Substitutions in a nanobody against a ubiquitin-like domain

Target, a ubiquitin-like domain-containing protein from Rotaria (possibly just one domain): MRDFLQKKNMNDDVYRYHMKVQIEYASDIHQIIIMSHQSICVRDLQMKLYELFSVPPNGQRLVYKGIDLHCYPNATLESLSFKNNSLIRFVGVRFQEYR

Starting binder, a 126-residue nanobody: QVQLVESGGGLVQAGGSLRLSCAVSGRTSSNDAMGWFRQAPGKEREFVATIIWSIGITLYADSVKGRFTISRDTAKNMVFLQMNSLKIEDTALYYCAVAPSSPIISVDSVGSYKYWGQGTQVTVSS

The two are predicted to dock like this:
């Protein structure tokens, strides 16, 4: 009986946006999972990387398939054709030590 | 508040199998990540496996891929780690952990996990 109510789209996973993304930073690969009802833009990813690695967004150099993601903070990951297991290279933190 | 209790550790010969269990109480969000980590003496805590509670997506460390399987029983609030083909280098204290849900989560980072169990020892002998 409870299963009948759940079939009425109350738990429809169509609203889940989920993807595994890999971040290469300092010779390590870090696994990121994105799960959201909303589009995720590059800036959202940059804020998470700031939390993880203490590099503010303006100091982040992120490369994906030859594209400098940090130049497009408002682009959605969907618009950049991100797919499951996409690898992003996180480069260039040494030049951000100047404050 | 979330409490985690691991069990199932022990002594096993190389090539053997063990199954770890983690009882979760205090219930978390459906999109929480449930992870297993391990720490060998003199080493930092390292990622082993994670499962997203609601949708069952799994990730594994390369060192355990193909040998270990993470699973969950949502009705009983339990997480399991089936460890097959055990090696001496799998010897460690194994921790169950929970990372609260977030639109973007680093599942292999210790810092993502807010709640930790006390650990269960796994010792693999030759």
């Amino acid at each position: 009986m409870r299963d009948f109510l759940q079939k009425k789209n109350m738990n429809d996973d169509v609203y889940r946006y989920h993807m595994k993304v890999q971040i290469e930073y300092a010779s390590d690969i870090h696994q990121i999972i994105i799960m959201s009802h909303q589009s995720i833009c590059v800036r959202d990813l940059q804020m998470k990387l700031y939390e993880l690695f203490s590099v503010p967004p303006n100091g982040q150099r992120l490369v994906y398939k030859g594209i400098d993601l940090h130049c497009y903070p408002n682009a959605t990951l969907e618009s950049l054709s991100f797919k499951n297991n996409s690898l992003i290279r996180f480069v260039g933190v040494r030049f951000q030590e100047y404050r | 508040q979330v409490q985690l209790v691991e069990s199932g550790g022990g002594l096993v010969q190389a090539g053997g199998s063990l199954r770890l269990s983690c009882a979760v109480s205090g219930r978390t969000s459906s999109n929480d990540a449930m992870g297993w980590f391990r720490q060998a003496p003199g080493k930092e805590r390292e990622f082993v496996a994670t499962i997203i509670w609601s949708i069952g997506i799994t990730l594994y460390a390369d060192s355990v891929k193909g040998r270990f399987t993470i699973s969950r029983d949502t009705a009983k609030n339990m997480v399991f780690l089936q460890m097959n083909s055990l090696k001496i280098e799998d010897t460690a204290l194994y921790y169950c952990a929970v990372a609260p849900s977030s639109p973007i989560i680093s599942v292999d980072s210790v810092g993502s996990y807010k709640y930790w169990g006390q650990g269960t020892q796994v010792t693999v002998s030759s």

The site covers a target strand running from Ile29 to Ser36, the strand residues His18 and Lys20, and a helix that includes Asp44, Lys48 and Leu52. The binder's CDR3 loop pairs with the first strand through backbone hydrogen bonds and reaches the helix, while CDR2 lies over His18, Lys20, Ile33 and Met35.

Every structure and every verdict on binding here comes from computation, not measurement. Both chains are numbered sequentially, without an antibody numbering scheme. Substitutions are always in the binder, and each step is compared with the template, the best design so far.

1. In CDR3, Ile104 packs against target Ile34, Asp44 and Lys48, with a backbone hydrogen bond to Lys48, and Ser106 rests on target Leu52. Is I104V+S106T predicted to bind better than the template, worse, or the same? Result: Worse. The model finds no reliable pose. Shortening Ile104 may loosen its fit against the helix, or the branched threonine may crowd the site; the two cannot be separated.

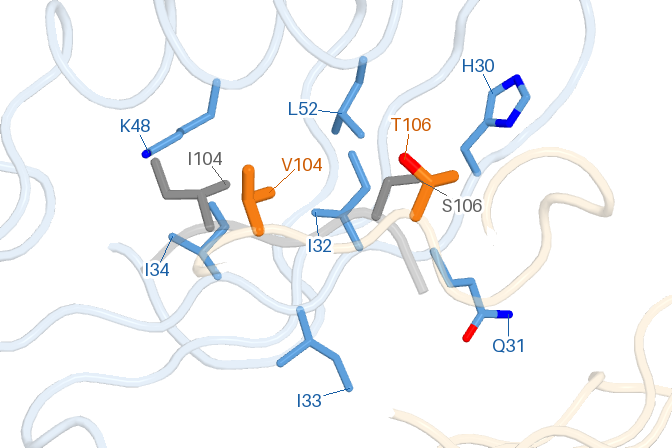
I104V+S106T near target Ile34, Lys48 and Leu52, with old side chains gray, new ones orange and target residues blue. Dashes in these pictures mark polar contacts in a single prediction; a bond that most other predictions lack is treated as absent in the text.

2. Ile52, in CDR2, lies against target Ile33 and Met35, and Ser106 against target Leu52. How does I52W+S106T affect predicted affinity? Result: It decreases. Again no dependable complex emerges. Tryptophan may be too bulky here, although the threonine shared with step 1 could account for both losses.

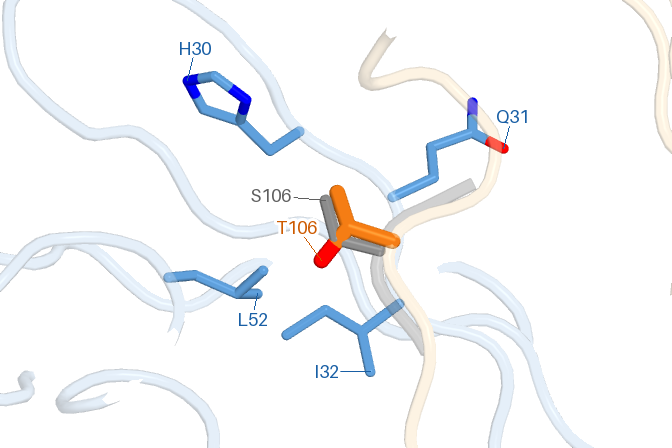
S106T beside target His30, Gln31, Ile32 and Leu52.

3. Pro103 forms a backbone hydrogen bond with target Met35. Asp108 contacts target His30 and Gln31 and bonds to the Gln31 backbone. Is P103S+D108W expected to strengthen, weaken or preserve binding? Result: Weaken it, by this estimate. The binder's placement becomes uncertain. Losing proline's rigidity or replacing a small polar group with a large ring could each disturb the strand pairing.

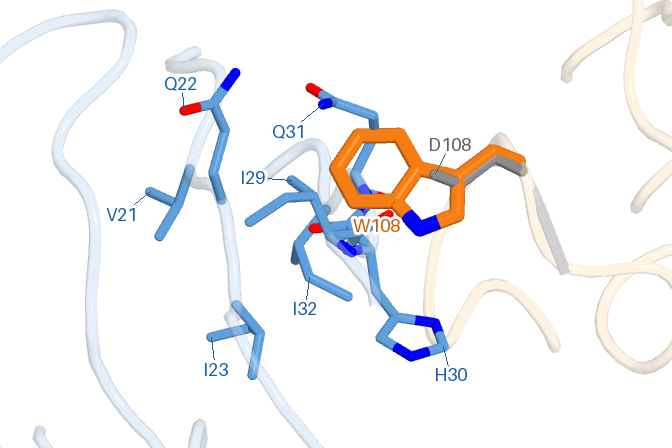
D108W laid onto the template's pose, near target Ile29, His30 and Gln31.

4. Ile104 sits among target Ile34, Asp44 and Lys48. Does I104D make a better, worse or equal binder in the model? Result: A worse one, with no trustworthy pose. Aspartate gives up hydrophobic packing and would bring a negative charge close to target Asp44, which the nearby Lys48 apparently cannot offset.

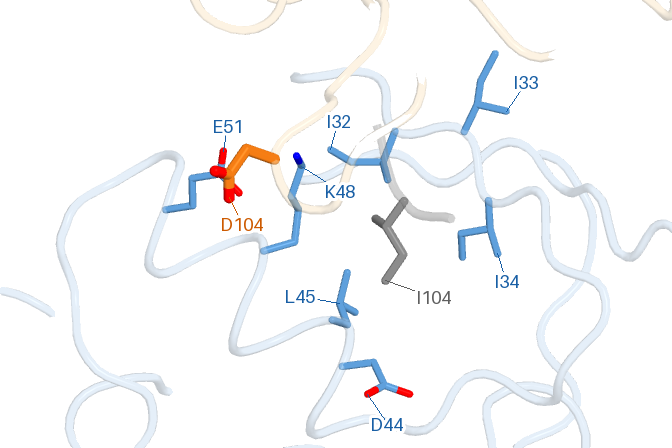
I104D laid onto the template's pose, near target Ile34, Asp44, Leu45 and Lys48.

5. Asp108 touches target His30 and Gln31 and bonds to the Gln31 backbone, while Ser109 only grazes target Leu52. What does D108N+S109T do to computed affinity? Result: It increases greatly, and this variant becomes the template. Asn108 keeps the old contacts and adds a hydrogen bond to the backbone of target Ile29, and Thr109 bonds to target His30. Unlike aspartate, asparagine can donate a side-chain hydrogen bond, which may suit this exposed strand. Neither substitution can be credited alone.

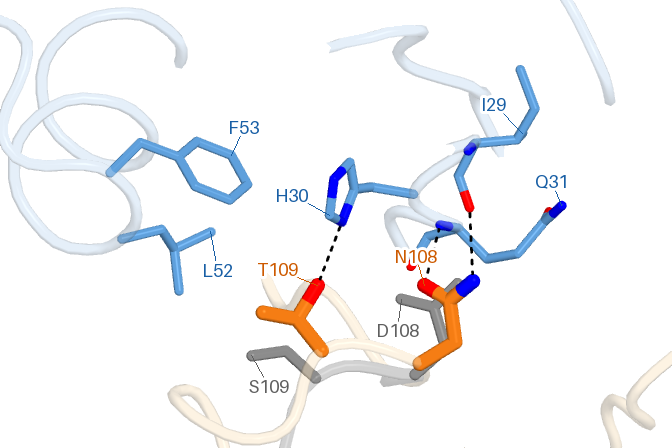
D108N+S109T with target Ile29, His30, Gln31, Leu52 and Phe53.

6. Val107 pairs backbone to backbone with target Gln31 and packs against Gln31 and Ile33. Would V107W strengthen, weaken or preserve modelled binding? Result: Weaken it severely. No convincing pose remains. Valine is compact and favors strand geometry, whereas the much larger tryptophan probably cannot fit without pushing the paired backbones apart.

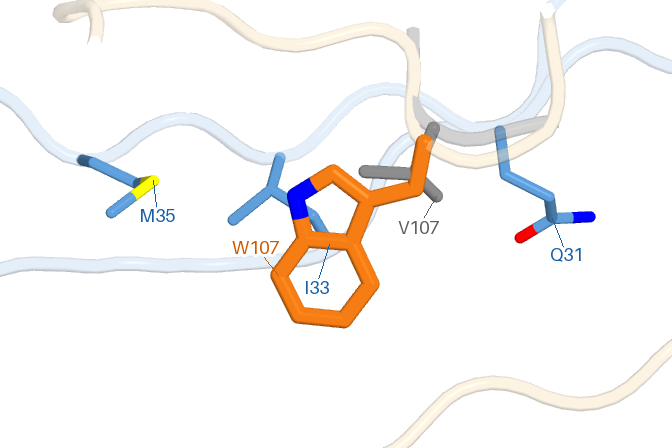
V107W beside target Gln31, Ile33 and Met35.

7. In CDR2, Trp53 has no lasting target contact and Ile55 now leans on target Tyr15. In CDR3, Ser102 brushes target Met35 and Lys48. Is W53S+I55V+S102G predicted to be better, worse or the same? Result: Better, and all three are carried forward. Val55 packs against target His18 and Met35, Ser53 still makes no steady contact, and Gly102 just reaches Met35. Ile52 gains packing on target Ile33, as does Thr109 on target His30. Smaller residues may let the loops settle closer, but their individual shares are unknown.

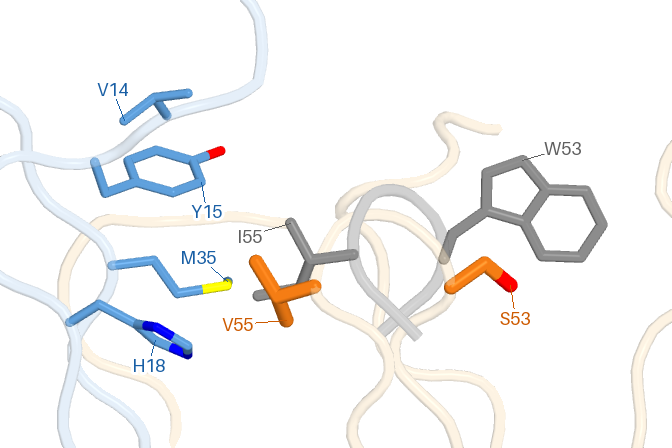
I55V and W53S near target Val14, Tyr15, His18 and Met35.

8. Ser106 lightly touches target His30, Gln31, Ile32 and Leu52. Val107 pairs with target Gln31, and Asn108 bonds to the backbone of target Ile29 and Gln31. How does predicted affinity respond to S106N+V107L+N108R? Result: It falls steeply. The model cannot place the binder reliably. Enlarging three consecutive residues probably disrupts the pairing, though any one might be responsible.

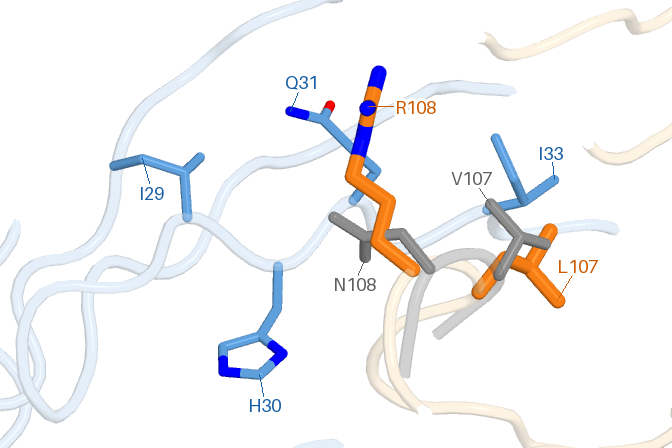
N108R and V107L laid onto the template's pose, near target Ile29, His30, Gln31 and Ile33.

9. Ile105 holds target Ile33 through a backbone hydrogen bond. By the computed estimate, does I105V strengthen, weaken or preserve binding? Result: It roughly preserves it, and the template is unchanged. Val105 makes the same bond. Both side chains branch next to the backbone and suit a strand, so the extra carbon seems to matter little.

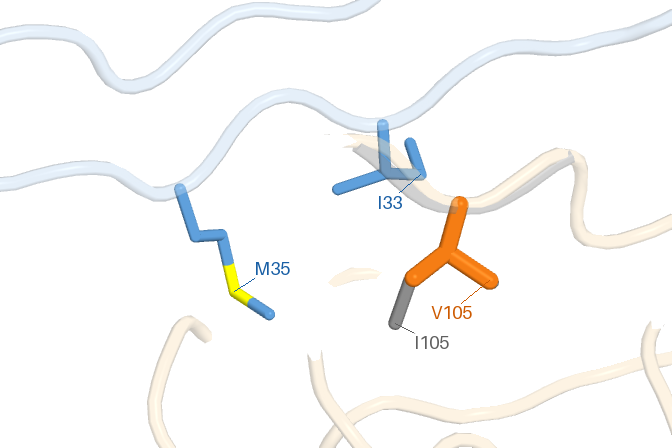
I105V beside target Ile33 and Met35.

10. Ile52 spans target Ile33 and Met35. Is I52V expected to bind better, worse or the same? Result: Worse. Val52 keeps Met35 but loses Ile33, and Thr109 no longer packs on target His30. The same trimming as in step 9 is costly here, probably because this side chain needs its length to cover both hydrophobic partners.

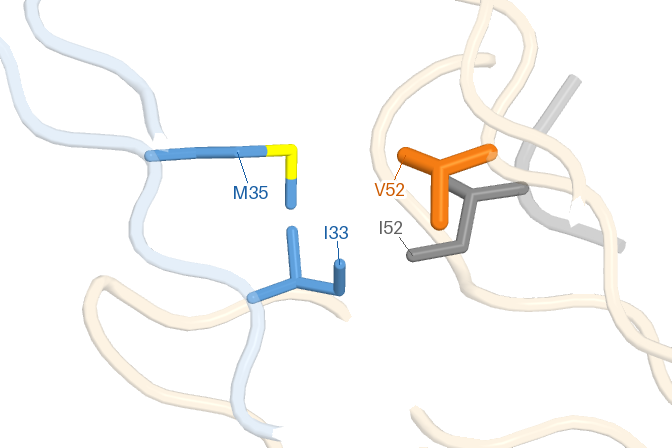
I52V beside target Ile33 and Met35.

11. Thr109 hydrogen-bonds to target His30 and packs against His30 and Phe53. What effect does T109W have on modelled affinity? Result: A large decrease. Trp109 loses those contacts and lies on target Leu52, which Ser106 now also packs against. The added hydrophobic surface apparently cannot replace a small hydroxyl-bearing residue fitted to His30.

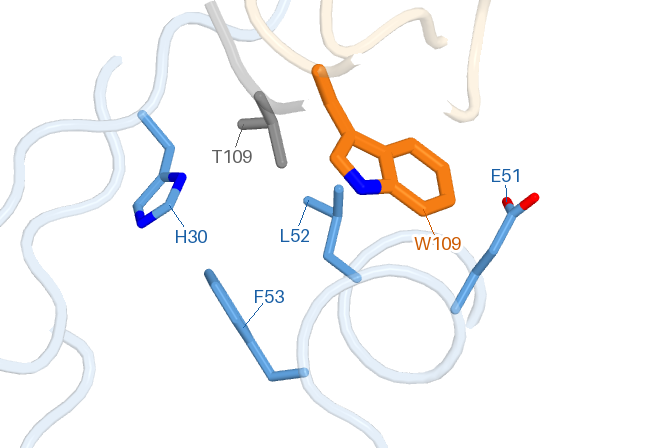
T109W with target His30, Glu51, Leu52 and Phe53.

12. Ile57, in CDR2, packs against target His18 and Ile33, while Asn108 bonds to the backbone of target Ile29 and Gln31. Should I57N+N108H strengthen, weaken or preserve binding, as predicted? Result: Weaken it greatly. No credible pose is found. A histidine ring may not reproduce asparagine's bonding geometry, but the loss of packing at position 57 could also contribute.

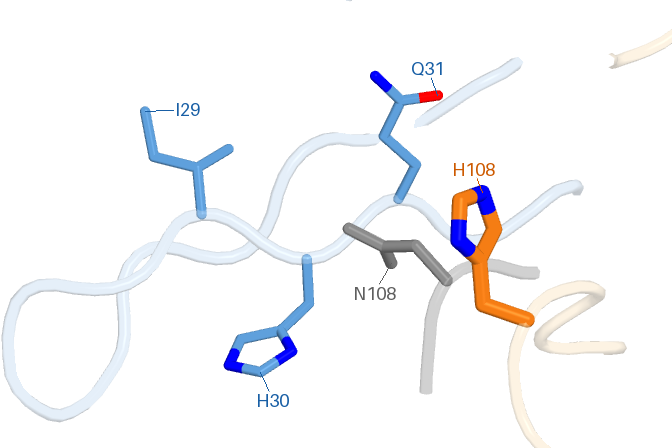
N108H beside target Ile29, His30 and Gln31.

13. Ser106 makes only glancing contact with target His30, Gln31, Ile32 and Leu52. Is S106R better, worse or the same in the prediction? Result: Far worse. Arg106 packs on target His30 and bonds to the backbone of target Leu52, but the binder shifts. Ile104 trades target Ile40, Asp44 and its Lys48 bond for Ile32, Ile34 and Leu52. Accommodating a long, charged group in this largely hydrophobic spot seems to dislodge Ile104.

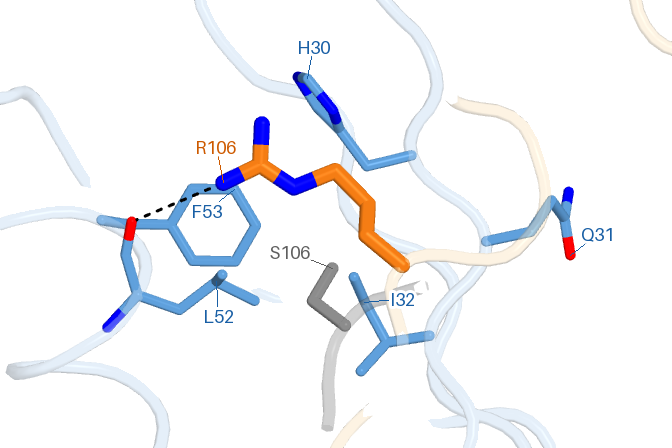
S106R with target His30, Gln31, Ile32, Leu52 and Phe53.

14. Asn108 bonds to the backbone of target Ile29 and Gln31 and packs against His30 and Gln31. How does N108Q change computed affinity? Result: It drops sharply. Gln108 retains only its Gln31 contacts. Val107 loses its bond and packing with target Gln31, and Thr109 its bond to target His30, though Ser106 gains packing on target Leu52. The amide is the same, so one extra methylene appears enough to misalign the neighboring residues.

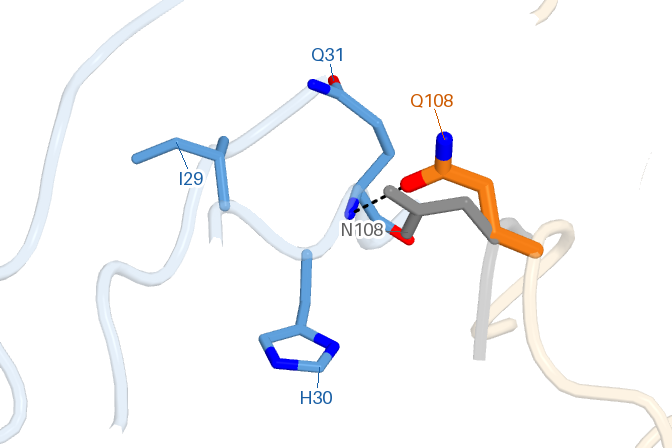
N108Q beside target Ile29, His30 and Gln31.

15. Ile57 rests on target His18 and Ile33. Is I57T estimated to strengthen, weaken or preserve binding? Result: Strengthen it, and the variant becomes the template. Thr57 exchanges that packing for a hydrogen bond to His18. Threonine keeps a branched shape while offering a hydroxyl, which probably suits the polar histidine ring better.

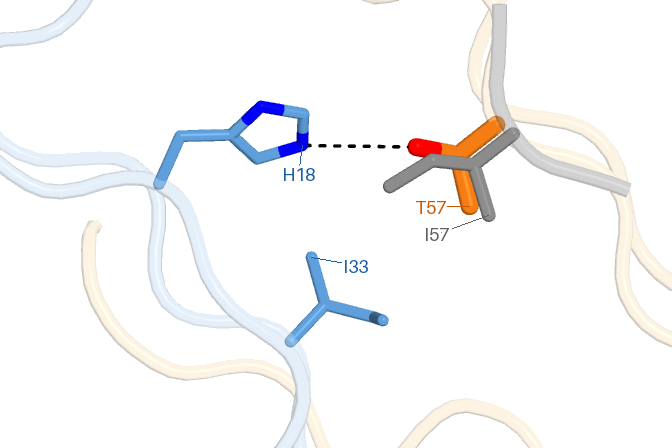
I57T beside target His18 and Ile33.

16. Leu59, in CDR2, packs against target Lys20 and Gln31. In CDR3, Gly102 skims target Met35 and Ser112 skims target Leu52. Is L59R+G102A+S112L predicted to be better, worse or the same? Result: Much worse, with no dependable pose. Arginine near target Lys20 could be repelled, and the other two substitutions add bulk, so the cause is unresolved.

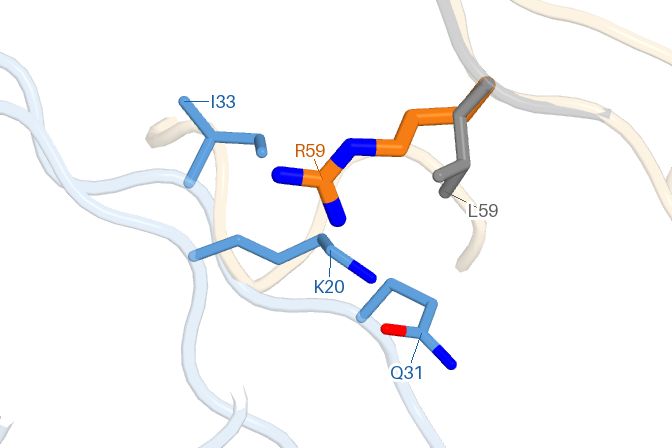
L59R laid onto the template's pose, near target Lys20, Gln31 and Ile33.

17. Pro103 and Ile105 form backbone hydrogen bonds with target Met35 and Ile33, respectively. What happens to expected affinity with P103G+I105Q? Result: It decreases greatly. Both bonds disappear and the binder shifts. New packing on target Ile34 and Leu52 accompanies the loss of Val55's contact with target Tyr15 and Thr109's bond to target His30. Side chains can govern backbone bonds by setting a loop's shape, and flexible glycine, unbranched glutamine or both may fail to hold it.

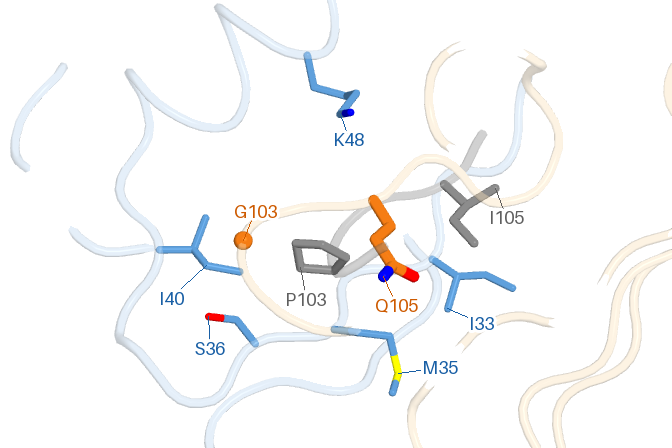
I105Q and P103G near target Ile33, Met35, Ser36, Ile40 and Lys48.

18. Val55 contacts target Tyr15, His18 and Met35. Does V55T strengthen, weaken or preserve binding in the model? Result: It about preserves it, and the template stays. Thr55 keeps Tyr15 and His18 but lets go of Met35. The two residues are nearly the same shape, which may matter more here than polarity.

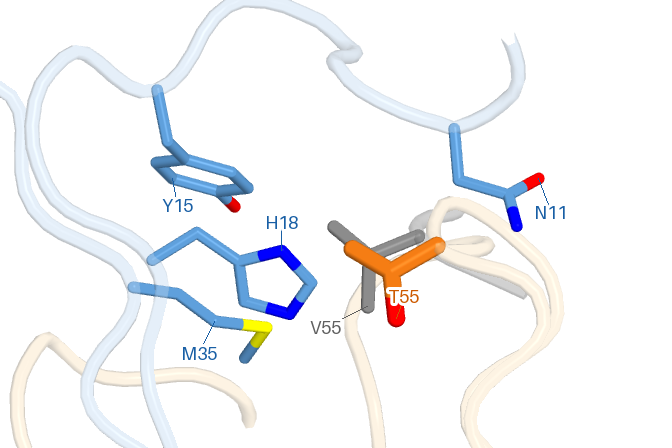
V55T with target Asn11, Tyr15, His18 and Met35.

19. Ser106 sits loosely beside target His30, Gln31, Ile32 and Leu52. Is S106M predicted to bind better, worse or the same? Result: About the same, so it is not adopted. Met106 packs against target His30, Ile32, Leu52 and Phe53. A flexible, uncharged side chain seems to fit where arginine does not, but the contacts do not explain why the extra packing brings no gain.

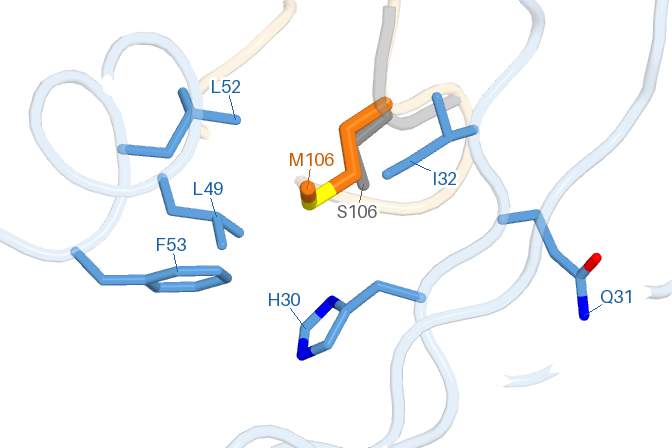
S106M with target His30, Ile32, Leu49, Leu52 and Phe53.

The best design is the template from step 15. It carries W53S+I55V+I57T+S102G+D108N+S109T, has a confidently modelled interface and is predicted to bind far better than the starting nanobody.

Final sequence: QVQLVESGGGLVQAGGSLRLSCAVSGRTSSNDAMGWFRQAPGKEREFVATIISSVGTTLYADSVKGRFTISRDTAKNMVFLQMNSLKIEDTALYYCAVAPSGPIISVNTVGSYKYWGQGTQVTVSS

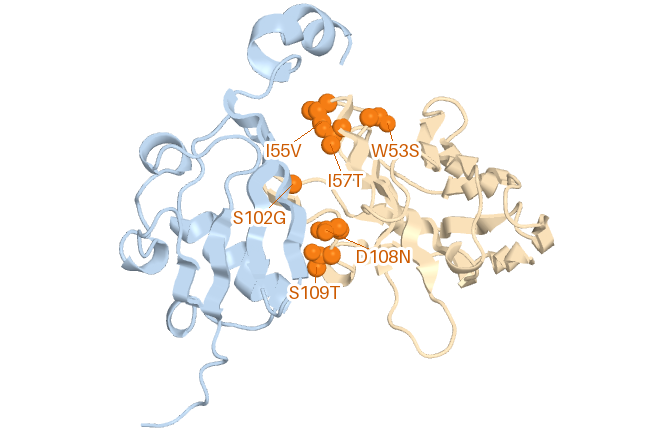
The whole final complex, with the target pale blue, the binder pale orange and side chains that differ from the start shown as orange spheres.

The predictions favor, above all, a CDR3 that stays paired with the target strand: binder Pro103 with Met35, isoleucine or valine at 105 with Ile33, and a compact Val107 with Gln31. They favor Asn108 for reaching the backbone of target Ile29 and Gln31, together with Thr109 for bonding to target His30. Hydrophobic Ile104 fits among target Ile40, Asp44, Leu45 and Lys48, and position 106 accepts serine or methionine.

In CDR2, the predictions favor Ile52 across target Ile33 and Met35, valine or threonine at 55, and Thr57 bonded to target His18. The final model also has Leu59 against target Lys20 and Gln31, a hydrogen bond from binder Asn31 to target Tyr15, and a salt bridge from binder Lys114 to target Glu51, though none of these is tested alone.

The predictions disfavor aspartate at 104, arginine at 106, tryptophan at 107 or 109, lengthening Asn108 and shortening Ile52. For this target, they favor modestly sized side chains that keep the backbones aligned and place hydrogen bonds precisely over larger ones that merely add contact.